# Mutating a minibinder against an F420-dependent oxidoreductase

Our starting design was a helical minibinder of 94 residues, and it had no well-defined way of sitting on its target, a TIGR03667 family PPOX class F420-dependent oxidoreductase from the Terrabacteria group. Nothing here was measured: the structures were predicted, and every statement about binding was inferred from them.

The target sequence: MKAAAIELTPKIERHLDNDVVIWMATVGAGRPHAVPVWFWWDGSSFLIYSIPGQKVRDIESNPKVQLHLNTDRGGDFVVRFEGEAEILRGHPLANKVPKYMAKYRERVRGYGWTPKVFAEQYHVAIRVRPTRVRS

The starting binder: GEEAVLARAEAGLSPANQEIYRELRELVRAVIASLPDDERSRRARRNLRFLLRNGRPGDVLFLALNVLEPGDPYYPEAVRLYERHQEAEARERQ

A model of the two together, with the target as the first chain:
């Protein structure tokens, strides 16, 4: 699969590095769904760990997704990524991915979980390679 | 009991988040009652209760939005509360 290159501003890159959530929109059975997800941005793609559920079923039937960052108070910071989601079979669980865990360890602790318990529940690894950014 | 624990969690929050927390308590009670009786849902119930007792409205809302089906009647309310919480957090950082 050929990945398209996108160009990002330093501001967008800082948000990708630091924001807790991004909103993922999926489509299933003719209905769009949008949910907040945790993610790690590796410079070219999003790594997401999810529970099983509607978003995973949607992606299995239609891999086209949109991700959007939270806007600012005035609604003037609007950043959307278009791309395709891939469910990664055999990918290491979240607790084995140091960069992902470094970003979310404190929040996992706040759930009352160890990294292993979190990773076993949020065990569906999803990669999104954006092909367009709109800002 | 549990009411005392929840009262302590609420008291630790900013005034804006205290209001959100009160609405969230009712939403979580409804969500817990609406989930099916399977292992995934039992874990979600435990986690929602735990997060609520710790006074972290954003984490409770994040989990609720990920476990509710998009057509669930409580989903729009969960989104609305999440947005209010995000706004309240942004104001506190100014």
């Amino acid at each position: 699969m050929k990945a398209a290159a996108i160009e990002l501003t330093p501001k967008i890159e800082r948000h990708l590095d630091n924001d807790v959530v991004i909103w993922m929109a999926t489509v299933g059975a003719g209905r769009p769904h949008a949910v907040p997800v945790w993610f790690w941005w590796d410079g070219s793609s999003f790594l997401i760990y999810s529970i099983p559920g509607q978003k995973v079923r949607d992606i299995e039937s239609n891999p086209k997704v949109q991700l959007h960052l939270n806007t600012d108070r005035g609604g003037d910071f609007v950043v959307r990524f278009e791309g395709e989601a891939e469910i990664l079979r055999g990918h290491p669980l979240a607790n084995k991915v140091p960069k992902y865990m470094a970003k979310y360890r404190e929040r996992v602790r706040g759930y009352g979980w160890t990294p292993k318990v979190f990773a076993e529940q949020y065990h569906v690894a999803i990669r999104v390679r954006p092909t367009r950014v709109r800002s | 009991g549990e009411e005392a624990v929840l009262a302590r969690a609420e008291a630790g929050l900013s005034p804006a988040n205290q209001e959100i927390y009160r609405e969230l308590r009712e939403l979580v009670r409804a969500v817990i009652a609406s989930l099916p009786d399977d292992e995934r849902s039992r874990r979600a119930r435990r986690n929602l209760r735990f997060l609520l007792r710790n006074g972290r409205p954003g984490d409770v809302l994040f989990l609720a939005l990920n476990v509710l089906e998009p057509g669930d009647p409580y989903y729009p309310e969960a989104v609305r509360l999440y947005e209010r919480h995000q706004e309240a957090e942004a104001r506190e950082r100014q």

Each mutant was made from the best binder so far, the current lead, and compared with it.

## Asn47→Arg

We began in the binder's third helix, at Asn47, which had no assignable partner. The mutant underperformed in silico. It also lacked a reliable pose, so contacts could not tell us why.

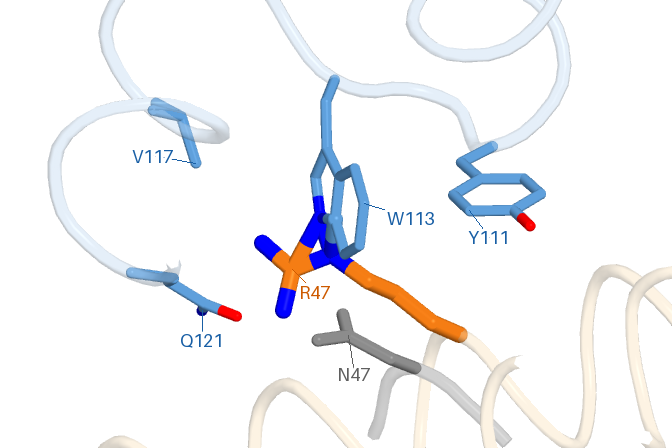
Asn47→Arg with target Tyr111, Trp113, Val117 and Gln121; in the close-ups, the old side chain is gray, the new one orange and the target's residues blue. In every panel, a dashed line is a polar contact in that particular model; a bond that most other predictions lack is treated as absent in the text.

## Glu69→Leu

Next, a loop glutamate with no settled contacts became a hydrophobic leucine. Predicted binding weakened, and the binder's placement remained uncertain.

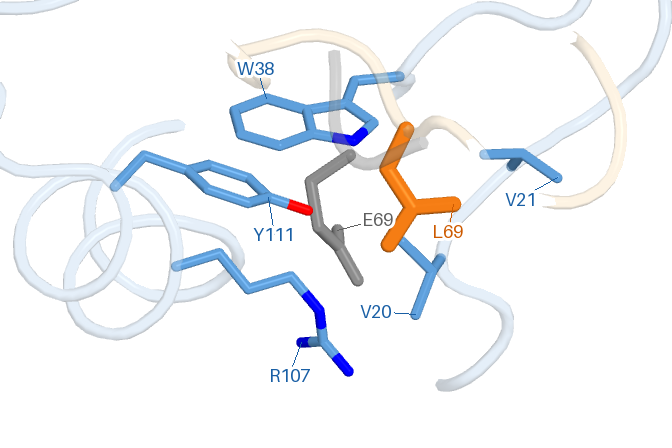
Glu69→Leu, with the old binder overlaid on the new pose, and target Val20, Val21, Trp38, Arg107 and Tyr111.

## Gln94→Phe

The binder's last residue, likewise without a known partner, received an aromatic ring. This mutant underperformed in silico, and no dependable pose emerged.

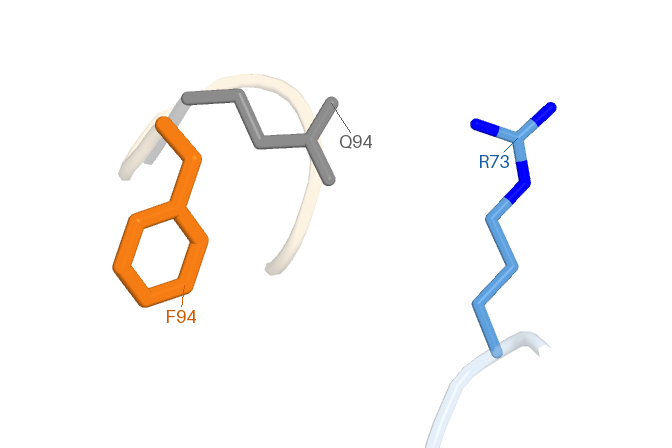
Gln94→Phe with target Arg73.

## Phe62→Trp

In the fourth helix, Phe62, its contacts still undefined, grew into tryptophan. The mutant was predicted to bind more weakly, with no trustworthy interface to explain it.

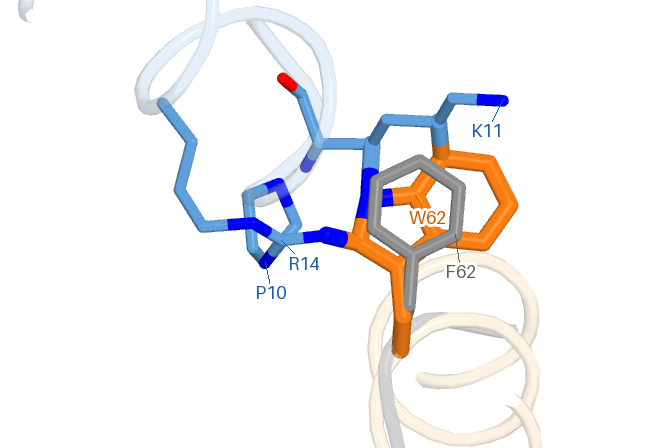
Phe62→Trp, with the old binder superimposed on the new pose, and target Pro10, Lys11 and Arg14.

## Asn47→Glu and Pro70→Leu

Here an acid entered the third helix and leucine replaced a loop proline; neither old residue could be placed against the target. The pair underperformed in silico and left docking unresolved. The starting design remained the current lead.

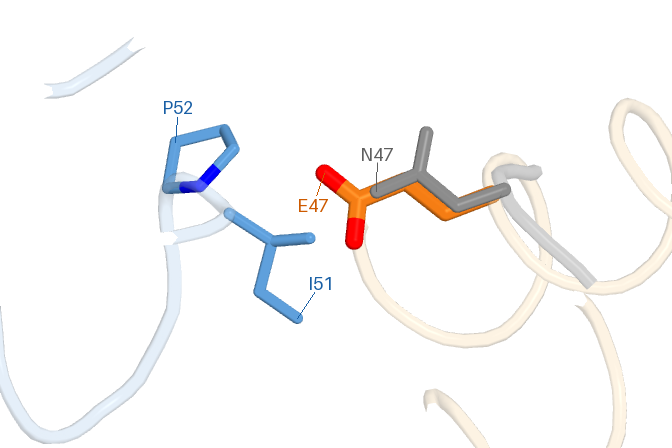
Asn47→Glu, with the old binder overlaid on the new pose, and target Ile51 and Pro52.

## Tyr75→Phe and Gln86→Arg

Both mutations fell in the fifth helix, at positions without established contacts. The mutant outperformed the start in silico and became the current lead.

Now we had a pose to read. Phe75 rested on target Val35, while Arg86 lay against target Asn70 and hydrogen-bonded to the backbone of target Thr71. A nonpolar ring suits valine, and arginine can reach backbone oxygens, but this mutant could not apportion the credit.

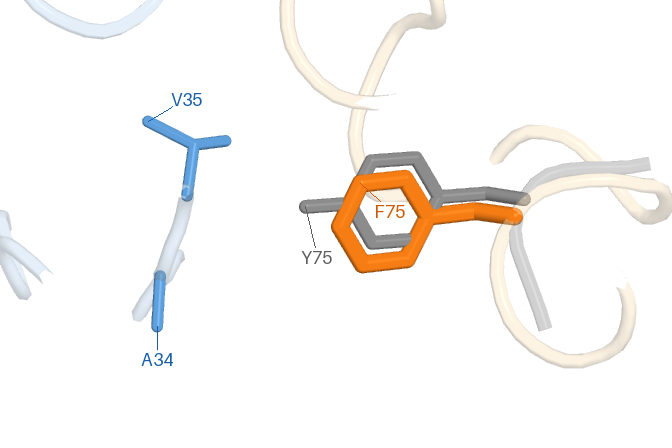
Tyr75→Phe with target Ala34 and Val35.

## Pro57→Ile

Pro57, at the start of the binder's fourth helix, made no persistent contact with the target. With isoleucine there, the design was predicted to bind more tightly, and we carried it forward.

Ile57 made no lasting contact either, but binder Asn66 gained target Val35, and binder Phe75 gained target His33. The effect was probably indirect, perhaps through the seating of the helix.

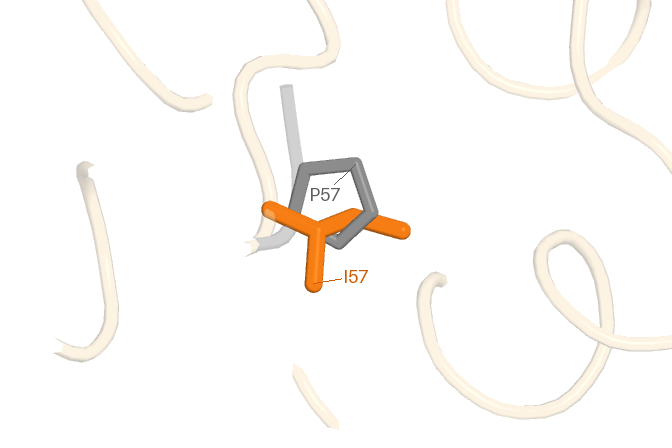
Pro57→Ile, with no target residue near enough to draw.

## Arg56→Val and Glu69→Asn

Two loop residues changed together. Binder Arg56 had touched target Gly110 and hydrogen-bonded to its backbone; binder Glu69 had only grazed target His33, Gln54 and Arg57.

The mutant was predicted to bind far more weakly and was set aside. The defined pose disappeared. Both side chains had become shorter and uncharged, and either loss might have mattered.

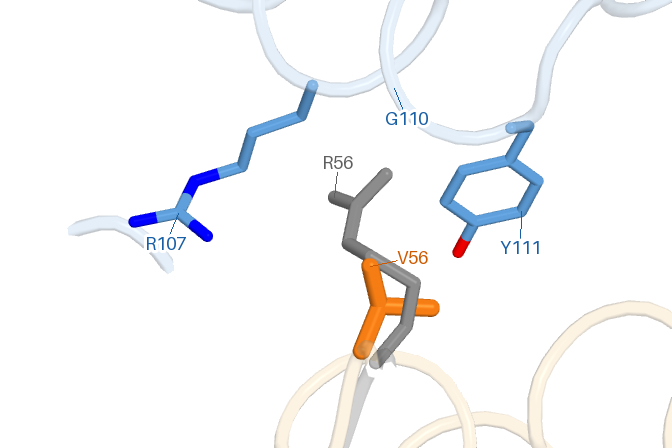
Arg56→Val, with the mutant overlaid on the earlier design's pose, and target Arg107, Gly110 and Tyr111.

## Arg40→His

Arg40, in the binder's third helix, leaned on target Pro52 and hydrogen-bonded to its backbone, close to the positive charge of target Arg57. Histidine outperformed it in silico and entered the current lead.

His40 kept the hydrogen bond and settled against target Ile51. Being mostly neutral, it plausibly relieved the repulsion while preserving the useful polar contact.

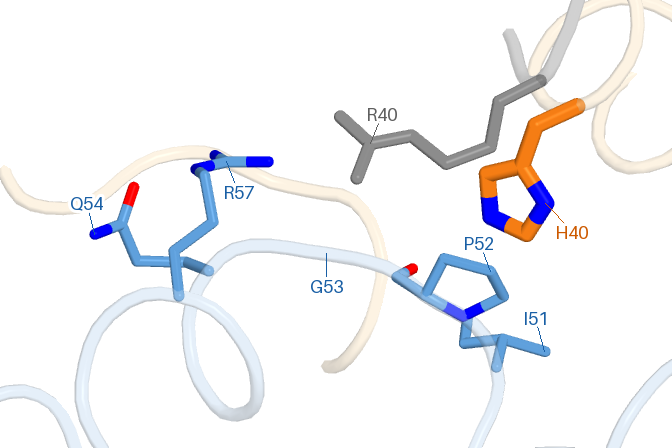
Arg40→His with target Ile51, Pro52, Gly53, Gln54 and Arg57.

## Arg86→Ala

We returned to the fifth helix, where Arg86 lay against target Asn70. Trimming it to alanine weakened predicted binding, so arginine stayed.

Ala86 had no stable partner, and binder Leu65 lost target Trp23. This suggested that arginine's reach helped hold that side of the interface.

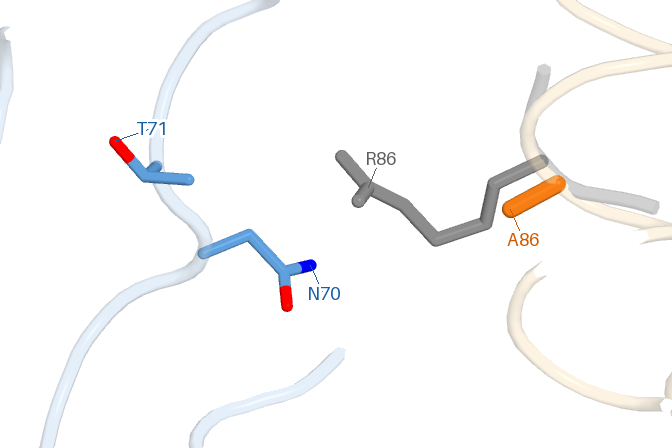
Arg86→Ala with target Asn70 and Thr71.

## His40→Arg and Asp59→Arg

Binder His40 had been touching target Ile51 and bonding to the backbone of target Pro52. Asp59, in the fourth helix, had formed a salt bridge with target Arg107 and contacted target Tyr111. The double mutant underperformed in silico and was dropped.

Arg40 touched Pro52 without the hydrogen bond. Arg59 met target Gly110 and Tyr111 but put a positive charge beside Arg107, and binder Phe50 lost Tyr111. Repulsion was a likely cost, though undoing the earlier gain at position 40 could also account for the result.

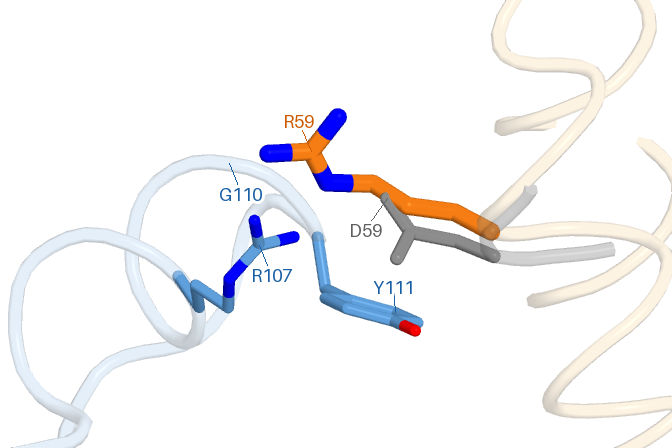
Asp59→Arg with target Arg107, Gly110 and Tyr111.

## Phe50→Pro and Tyr82→His

Phe50, in the binder's third helix, rested on target Tyr111, and Tyr82, in the fifth, on target Trp23. Replacing both gave far weaker predicted binding, and we kept neither mutation.

No reliable pose survived. Proline can disrupt a helix, and histidine offers less surface than tyrosine, but their effects could not be separated.

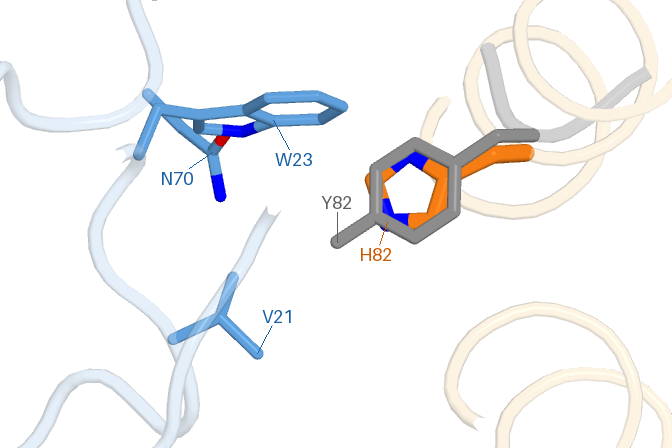
Tyr82→His with target Val21, Trp23 and Asn70.

## Arg43→Met and Leu68→Phe

Binder Arg43, in the third helix, just brushed target Gln121, as the loop residue Leu68 did target His33. This mutant underperformed the current lead in silico.

Met43 packed against Gln121, while Phe68 remained marginal. Binder His40 traded target Ile51 for Pro52, and binder Asp59 lost its salt bridge to target Arg107. Those losses may have outweighed the added packing.

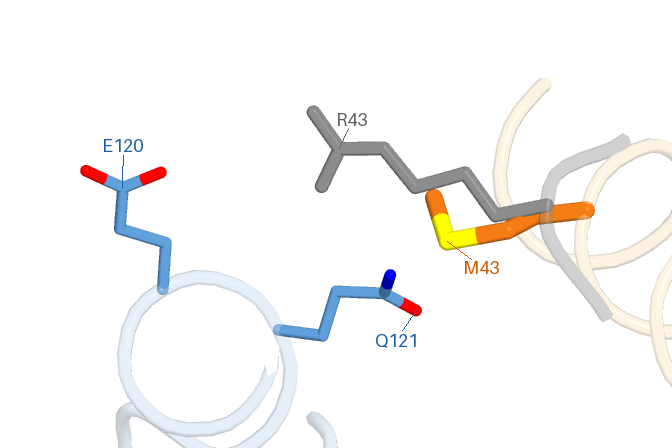
Arg43→Met with target Glu120 and Gln121.

## Asn47→Ala

Asn47, in the third helix, now touched target Trp113 and hydrogen-bonded to target Gln121. With alanine, the design was predicted to bind far more tightly, and it became the current lead.

Ala47 nestled against target Tyr111 and Trp113. Binder His40 picked up Gln121 through packing and backbone hydrogen bonds, although binder Arg56 let go of target Gly110, and binder Leu65 of target Trp23. A small nonpolar side chain probably let the helix seat better against the rings. That would fit the earlier results with long, charged arginine and glutamate, though those mutants had no firm pose and glutamate came with a second mutation.

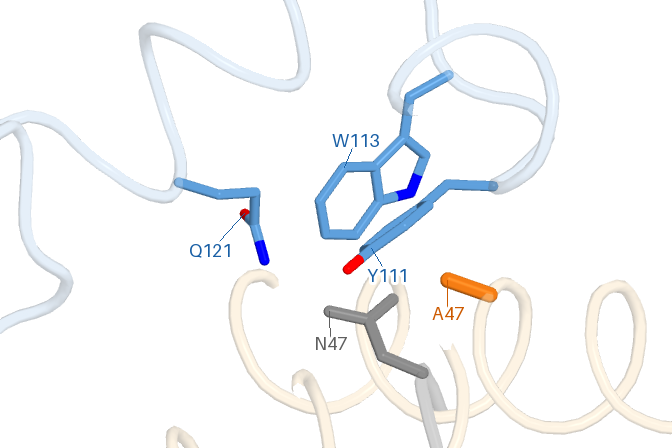
Asn47→Ala with target Tyr111, Trp113 and Gln121.

## Leu63→Phe

Leu63, in the binder's fourth helix, also contacted target Tyr111. Phenylalanine underperformed it in silico by a wide margin, so leucine stayed.

The ring reached target Tyr111, Trp113 and Tyr122, but binder Phe62 lost Tyr122, and binder Asn66 lost both its hydrogen bond to Tyr122 and its contact with target Ile51. The extra bulk apparently displaced its neighbors.

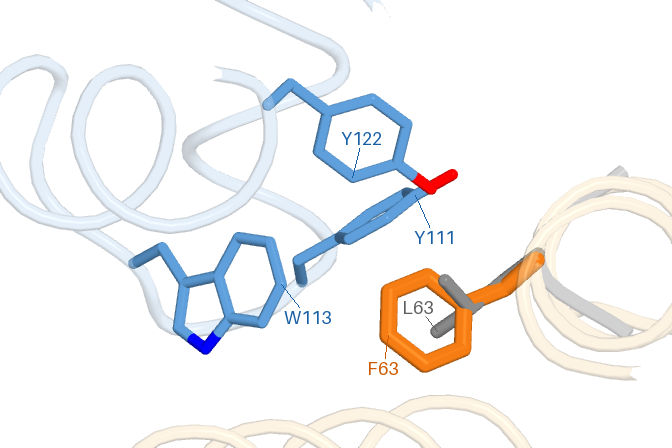
Leu63→Phe with target Tyr111, Trp113 and Tyr122.

## Arg43→Leu

By now, binder Arg43 formed a salt bridge with target Glu120, lay along target Val117 and Gln121, and made a backbone hydrogen bond to target Trp113. The leucine mutant was predicted to bind more weakly and was not kept.

Leu43 packed against Trp113, Val117 and Gln121, but the salt bridge and hydrogen bond were gone. Binder His40 exchanged its backbone-mediated bonds with Gln121 for a side-chain bond, and binder Phe62 lost target Tyr122. As the methionine mutant had hinted, hydrophobic packing seemed an incomplete substitute for arginine.

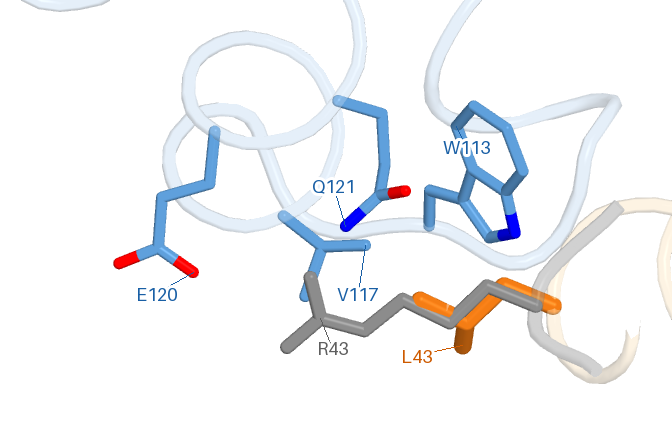
Arg43→Leu with target Trp113, Val117, Glu120 and Gln121.

## Arg56→Met

In its loop, binder Arg56 now merely sat near the like charge of target Arg107. Methionine left predicted binding about the same, and the current lead stood.

Met56 removed the charge but found no regular partner. This position seemed to matter little in this pose.

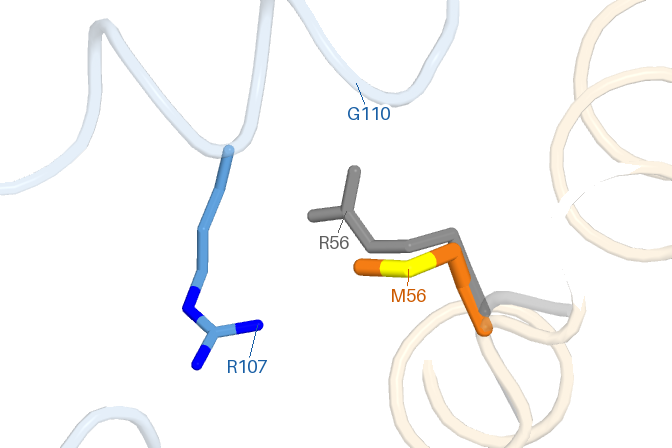
Arg56→Met with target Arg107 and Gly110.

## Asn66→Ala

Asn66, in the binder's fourth helix, hydrogen-bonded to target Tyr122 and the backbone of target Pro36, while touching target Ile51 and Tyr122. Alanine underperformed in silico and was discarded.

Ala66 kept only the packing against Tyr122. Binder Phe62 lost that tyrosine, and binder His40 lost Ile51 and its bond to the backbone of target Gln121. Asparagine's amide probably helped hold the surrounding contacts in register.

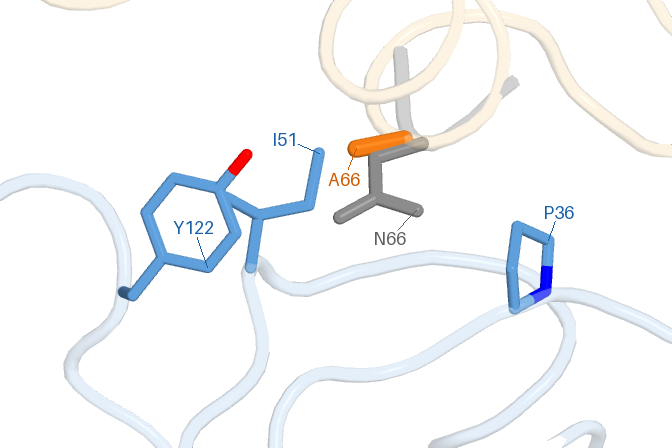
Asn66→Ala with target Pro36, Ile51 and Tyr122.

## The resulting design

The best design overall carried Arg40→His, Asn47→Ala, Pro57→Ile, Tyr75→Phe and Gln86→Arg. It far outperformed the start in silico and had a confidently predicted interface.

Its sequence: GEEAVLARAEAGLSPANQEIYRELRELVRAVIASLPDDEHSRRARRALRFLLRNGRIGDVLFLALNVLEPGDPYFPEAVRLYERHREAEARERQ

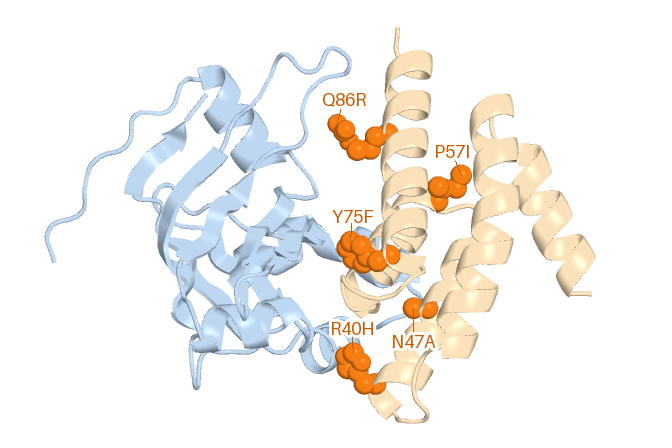
The whole final complex, with the target pale blue, the binder pale orange and side chains that differ from the start as orange spheres.

## What this target wants

The predictions favored nonpolar side chains of fitting size around target Tyr111 and Trp113: a small alanine at binder position 47 and leucine at 63, with binder Phe50 and Leu51 alongside. Binder Phe62 covered target Val21, Pro36, Val37, Trp38 and Tyr122, while binder Phe75 and Tyr82 met target Val35 and Trp23, though their individual contributions were not isolated in this pose.

Around that packing, the models preferred matched polar groups: binder Asn66 bonding to target Pro36 and Tyr122, binder His40 engaging target Gln121, and binder Arg86 reaching target Asn70 and Thr71. Salt bridges joined binder Arg43, Asp59 and Glu69 to target Glu120, Arg107 and Arg57, respectively. Away from the target, isoleucine was favored over proline at binder position 57.

The predictions argued against extra bulk at binder position 63, arginine at 40, and stripping the polar groups from 43, 66 or 86. More tentatively, they discouraged long charged residues at 47, a positive charge at 59 and proline at 50.